The target is a dienelactone hydrolase domain-containing protein from Agaricomycetes.

Target sequence: MRKNIKHTWSGYCFGAPFVMDLCAAGSVVAGALAHPAFIDESHFEKLEGPLLLSCPEDDFTFPHAARRRAEDIMVSRKCTYYFQVFSGVKHGFAVRGDPDIETERWAKEESARGIKEWFDRFTA

Starting nanobody, numbered sequentially along the chain: QVQLVETGGGLVQAGGSLRLSCAASGNIDSFLAVGWYRQAPGKQRELVAAIFRDGDLEYADSVQGRFTISRDNAKNAVYLQMNSLTPEDTAVYFCNARRHRDDPGLSVEEYWGQGTQVTVSS

Every structure and every effect on binding described here comes from computation, not experiment.

## Mutant 1

Problem: Describe the change in predicted affinity when the starting binder receives D56S, Y59N and R98K.

Solution: Predicted affinity rises, and this mutant becomes the current lead. Unlike the starting binder, it adopts a reliable pose. In CDR2, S56 hydrogen-bonds to target R96 and N59 grazes target F14, while K98 in CDR3 rests against target F38. The substitutions arrive together, so none can take individual credit.

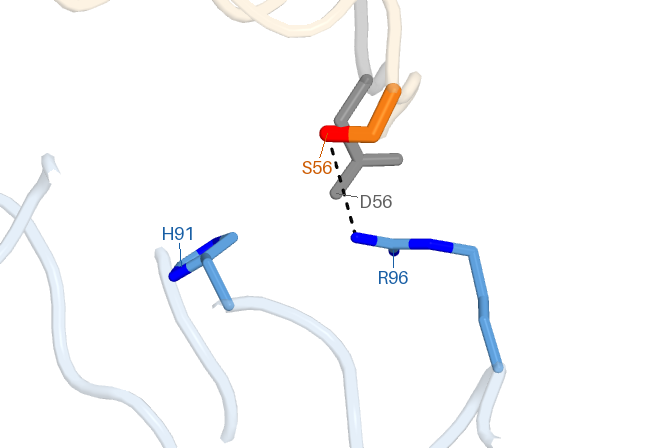
D56S is shown with the old side chain in gray, the new one in orange, and target H91 and R96 in blue. The close-ups each come from a single predicted structure, whose polar contacts are dashed; only those that persist from model to model count as bonds in the text.

## Mutant 2

Problem: Is the E58Q mutant predicted to bind worse than the current lead?

Solution: Yes, it is worse. Binder E58 lies against target C13 and F14 and forms a salt bridge with target R96. Glutamine has a similar size but no charge, and the mutant cannot be placed reliably, suggesting that the charge helps position CDR2.

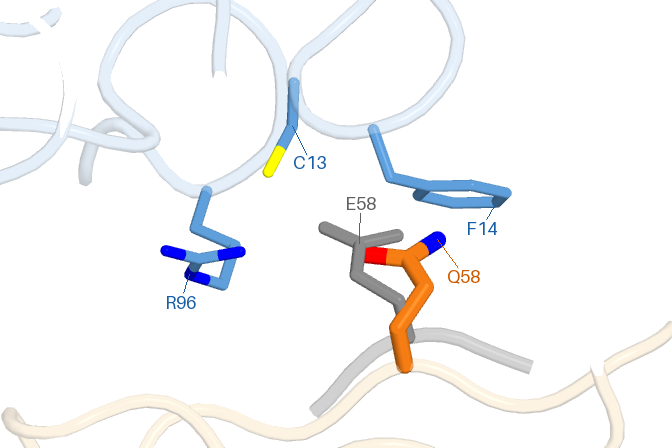
E58Q is shown with target C13, F14 and R96.

## Mutant 3

Problem: Is the combination of A33P, R53K and K98R a predicted upgrade?

Solution: No, it is a large downgrade. In the current lead, A33 and K98 contact target F38, and R53 contacts target F60. The mutant has no dependable pose. Proline may distort CDR1, but its effect cannot be separated from the two charge-preserving swaps.

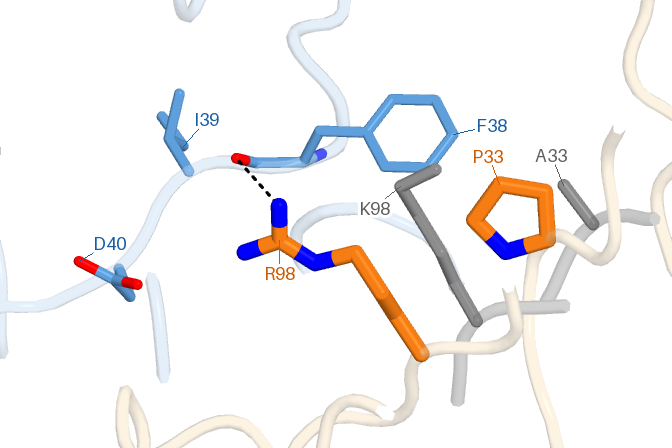
K98R and A33P are shown with target F38, I39 and D40.

## Mutant 4

Problem: Does F52L reduce predicted binding to the target?

Solution: No, it greatly increases it, and this mutant becomes the current lead. Binder F52 in CDR2 touches target C13, A37, F38, F60 and T61, whereas L52 touches target F14 and F60. The salt bridge to target R96 passes from binder E58 to D54, and E58 also leaves target C13. Binder A50 gains contact with target F14, and binder P104 with target A65. The smaller leucine probably lets the wider interface settle into a better fit.

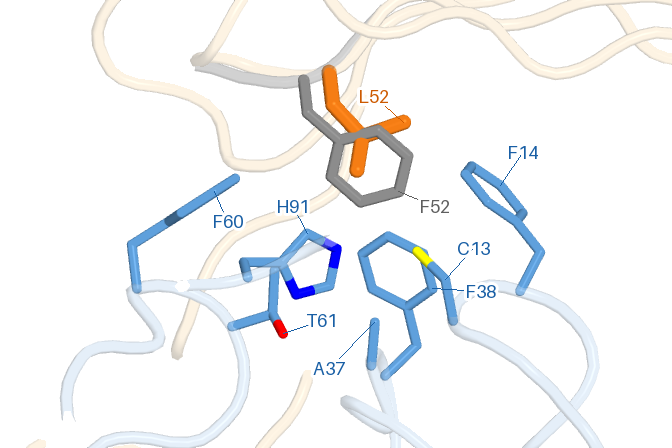
F52L is shown with target C13, F14, A37, F38, F60, T61 and H91.

## Mutant 5

Problem: Compared with the current lead, does D54M improve predicted binding?

Solution: No, predicted binding declines sharply. Binder D54 sits against target F60 and pairs with target R96. Uncharged methionine cannot form that salt bridge, which may explain why no trustworthy pose emerges.

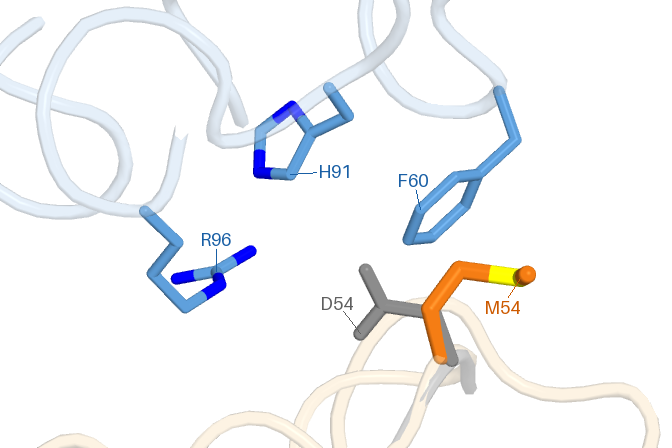
D54M is laid onto the earlier design's pose, with target F60, H91 and R96.

## Mutant 6

Problem: Describe the change in predicted affinity resulting from A50T.

Solution: Predicted affinity falls steeply. Binder A50 in CDR2 touches target F14, but threonine makes no lasting contact. Binder L52, H100 and P104 also lose their respective contacts with target F14, T61 and A65. The larger, polar side chain seems to disturb a close fit, with effects reaching CDR3.

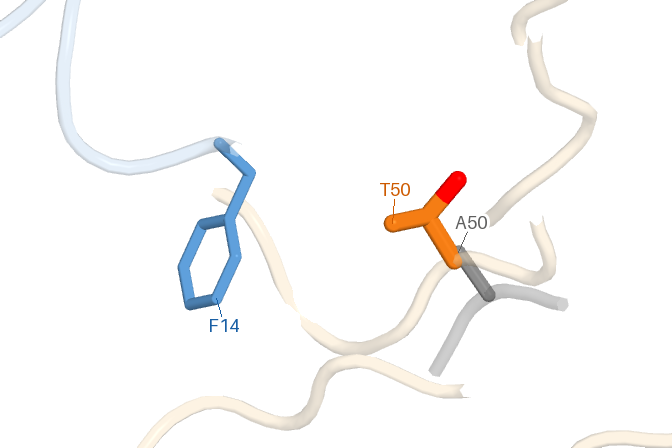
A50T is shown with target F14.

## Mutant 7

Problem: Is the L52I mutant predicted to bind worse than the current lead?

Solution: Yes, it is far worse. Isoleucine retains contact with target F14 and F60 and adds target C13, yet binder H100 parts from target T61 and binder P104 from target A65. Since the two side chains are isomers, shape is the likely cause: branching next to the backbone may shift how the binder sits.

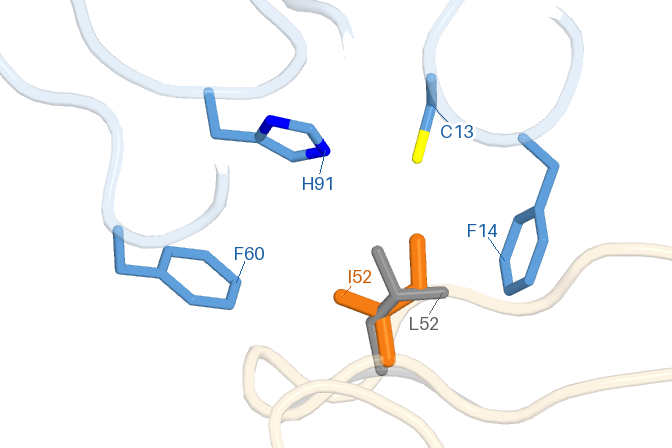
L52I is shown with target C13, F14, F60 and H91.

## Mutant 8

Problem: Is S107N a predicted upgrade?

Solution: No, it is a downgrade. Binder S107 in CDR3 only brushes target I39 and D40. Asparagine leans on target E41, but neighboring binder L106 loses its backbone hydrogen bond to that residue and its contacts with target I39 and A70. The new contact apparently displaces more valuable ones.

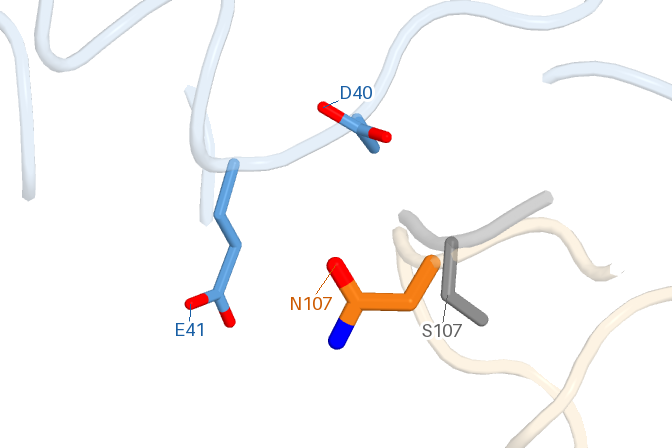
S107N is shown with target D40 and E41.

## Mutant 9

Problem: Does L106E reduce predicted binding to the target?

Solution: Yes, it reduces it. Binder L106 nestles among target I39, D40, E41, F44, F62, A66, R69 and A70, while glutamate merely skims target D40. A negative charge probably suits this partly hydrophobic, acid-flanked pocket poorly. Binder G105 takes over the backbone hydrogen bond to target E41, and binder P104 moves from target A65 to P63. Binder D54 loses its salt bridge, and H100 its contact with target T61.

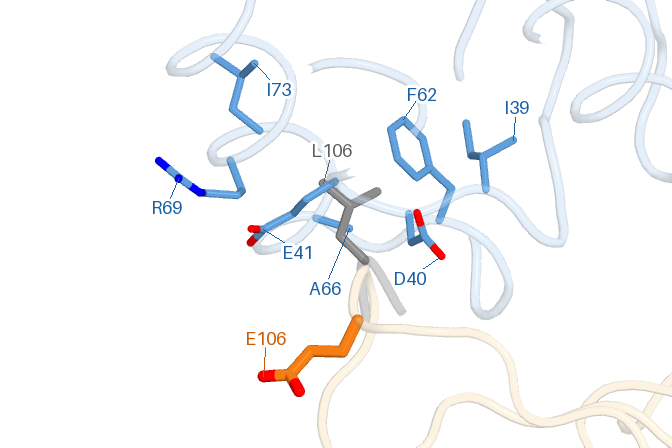
L106E is shown with target I39, D40, E41, F62, A66, R69 and I73.

## Mutant 10

Problem: Compared with the current lead, do L52F, E58Q and H100M together improve predicted binding?

Solution: No, predicted binding declines sharply. In the current lead, L52 contacts target F14 and F60, E58 contacts target F14, and H100 contacts target T61 and P63. The mutant finds no convincing pose. Binder F52 and Q58 are each disfavored in earlier comparisons, so little can be concluded about H100M.

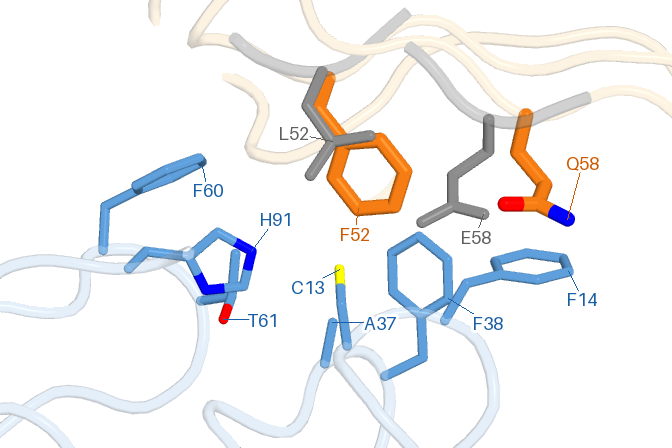
L52F and E58Q are shown with target residues including C13, F14, F38 and F60.

## Mutant 11

Problem: Describe the change in predicted affinity resulting from L52V.

Solution: Predicted affinity falls steeply. Valine still reaches target F14 and F60, but binder H100 loses target T61 and binder P104 loses target A65, just as with isoleucine. Both replacements branch at the beta carbon, which supports the inference that this site needs leucine's shape as well as its hydrophobicity.

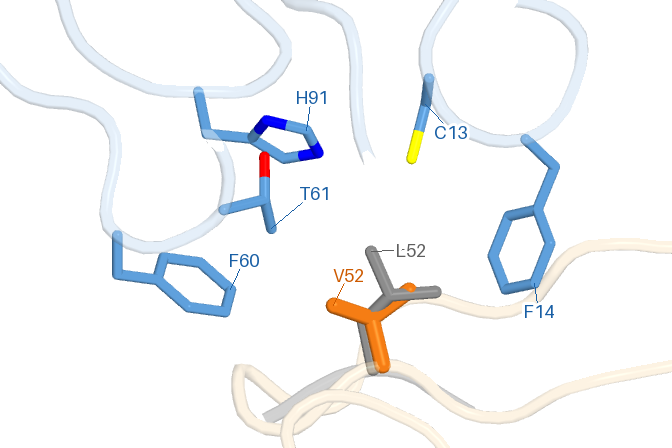
L52V is shown with target C13, F14, F60, T61 and H91.

## Mutant 12

Problem: Is the L32T mutant predicted to bind worse than the current lead?

Solution: Yes, it is worse. Binder L32 in CDR1 lies against target F38 and F60. Threonine keeps both and adds target T61, while binder H100 gains target F38. However, binder D54 loses its salt bridge, P104 loses target A65 and L106 loses target I39. The longer, nonpolar leucine may seat the binder better on these aromatic rings.

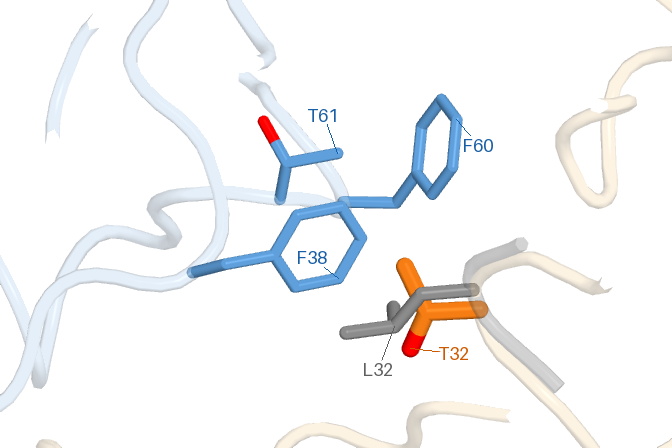
L32T is shown with target F38, F60 and T61.

## Mutant 13

Problem: Is P104I a predicted upgrade?

Solution: Yes, it is an upgrade, and this mutant becomes the current lead. Binder P104 in CDR3 presses against A65 and A66 on a target helix. Isoleucine presses against target A65 and R69 and preserves the backbone hydrogen bond with target A66. Its longer reach toward the next helical turn may explain the gain.

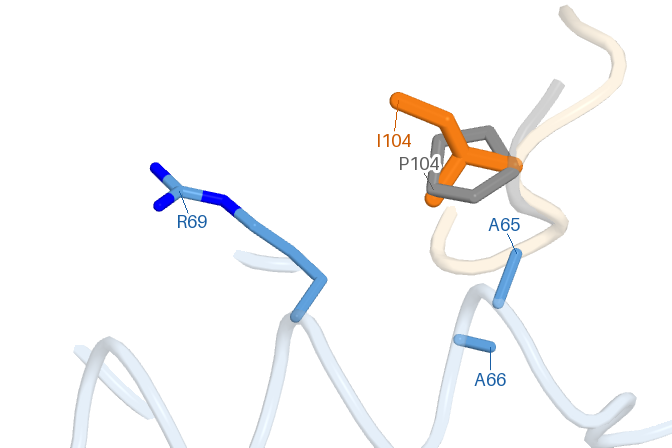
P104I is shown with target A65, A66 and R69.

## Mutant 14

Problem: Does D54F reduce predicted binding to the target?

Solution: Yes, it reduces it. Phenylalanine maintains the contact with target F60 but gives up the salt bridge to target R96. Together with D54M, this suggests that hydrophobic bulk does not compensate for the lost charge.

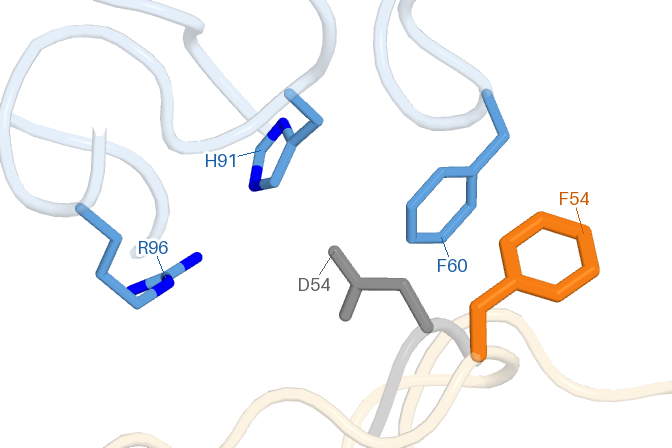
D54F is shown with target F60, H91 and R96.

## Mutant 15

Problem: Compared with the current lead, do S56T, E58D and S107T together improve predicted binding?

Solution: No, predicted binding declines sharply. The local contacts do not explain the drop: binder T56 keeps the hydrogen bond to target R96 and also leans on it, D58 still meets target F14, and T107 grazes target D40. Elsewhere, binder L47 loses target F14, V108 loses target I39, and H100 loses a hydrogen bond to the backbone of target F60. The binder may shift as a whole, but no single substitution can be blamed.

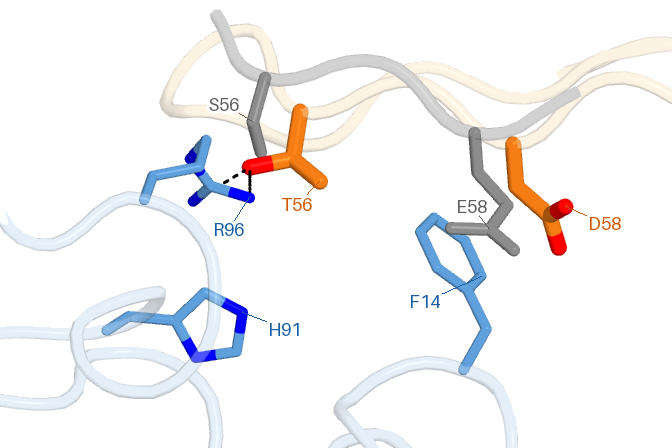
S56T and E58D are shown with target F14, H91 and R96.

## Mutant 16

Problem: Describe the change in predicted affinity resulting from K98V.

Solution: Predicted affinity falls. Both side chains touch target F38, but with valine the hydrogen bond from binder H100 moves from the backbone of target F60 to that of T61. The short, branched residue may nudge CDR3 into a less favorable position.

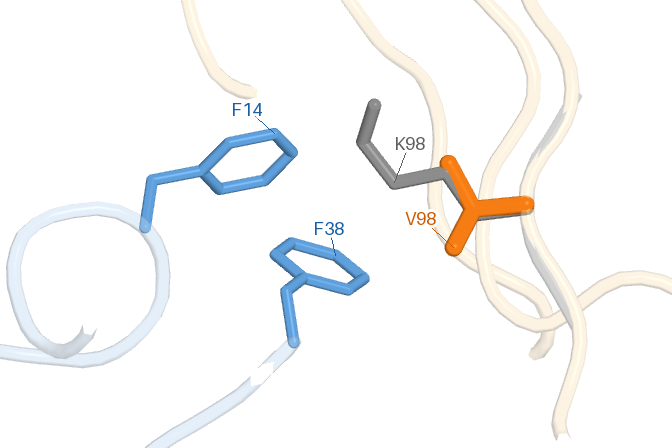
K98V is shown with target F14 and F38.

## What the target wants

The best design overall is mutant 13, which carries F52L, D56S, Y59N, R98K and P104I. It has a confidently modelled interface and is predicted to bind far better than the starting nanobody.

Final sequence: QVQLVETGGGLVQAGGSLRLSCAASGNIDSFLAVGWYRQAPGKQRELVAAILRDGSLENADSVQGRFTISRDNAKNAVYLQMNSLTPEDTAVYFCNAKRHRDDIGLSVEEYWGQGTQVTVSS

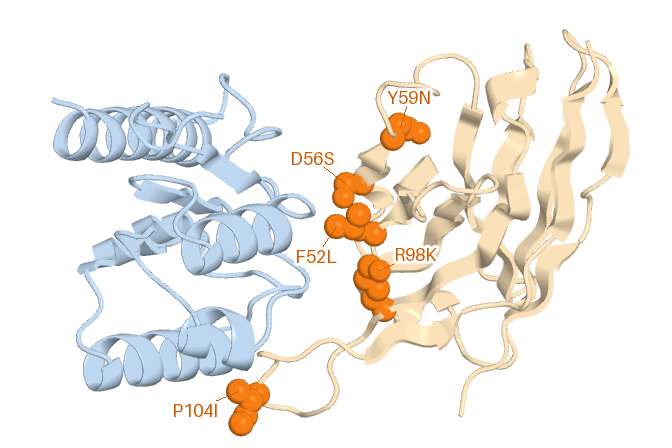
The final complex is shown with the target in pale blue, the binder in pale orange and the side chains that differ from the start as orange spheres.

The predictions favor closely fitted nonpolar side chains against target F14, F38 and F60: leucine at binder positions 32 and 52, and a small alanine at 50. Binder A33, L47, R53, E58 and K98 also cover this aromatic surface, with lysine preferred to valine at 98. Target R96 favors a negative partner, supplied by binder D54 and accompanied by a hydrogen bond from S56.

In CDR3, the predictions favor isoleucine at 104 against the target helix and leucine at 106 in the adjacent pocket, each with a backbone hydrogen bond. They also favor a small serine at 107, and several weaker mutants disturb the contacts of binder H100 with target F60 or T61.

The substitutions they disfavor include aromatic or beta-branched residues at binder position 52, threonine at 32 or 50, uncharged replacements at 54 or 58, and glutamate at 106. Even a conservative swap that keeps its own contacts can cost predicted affinity, apparently by loosening contacts in another loop.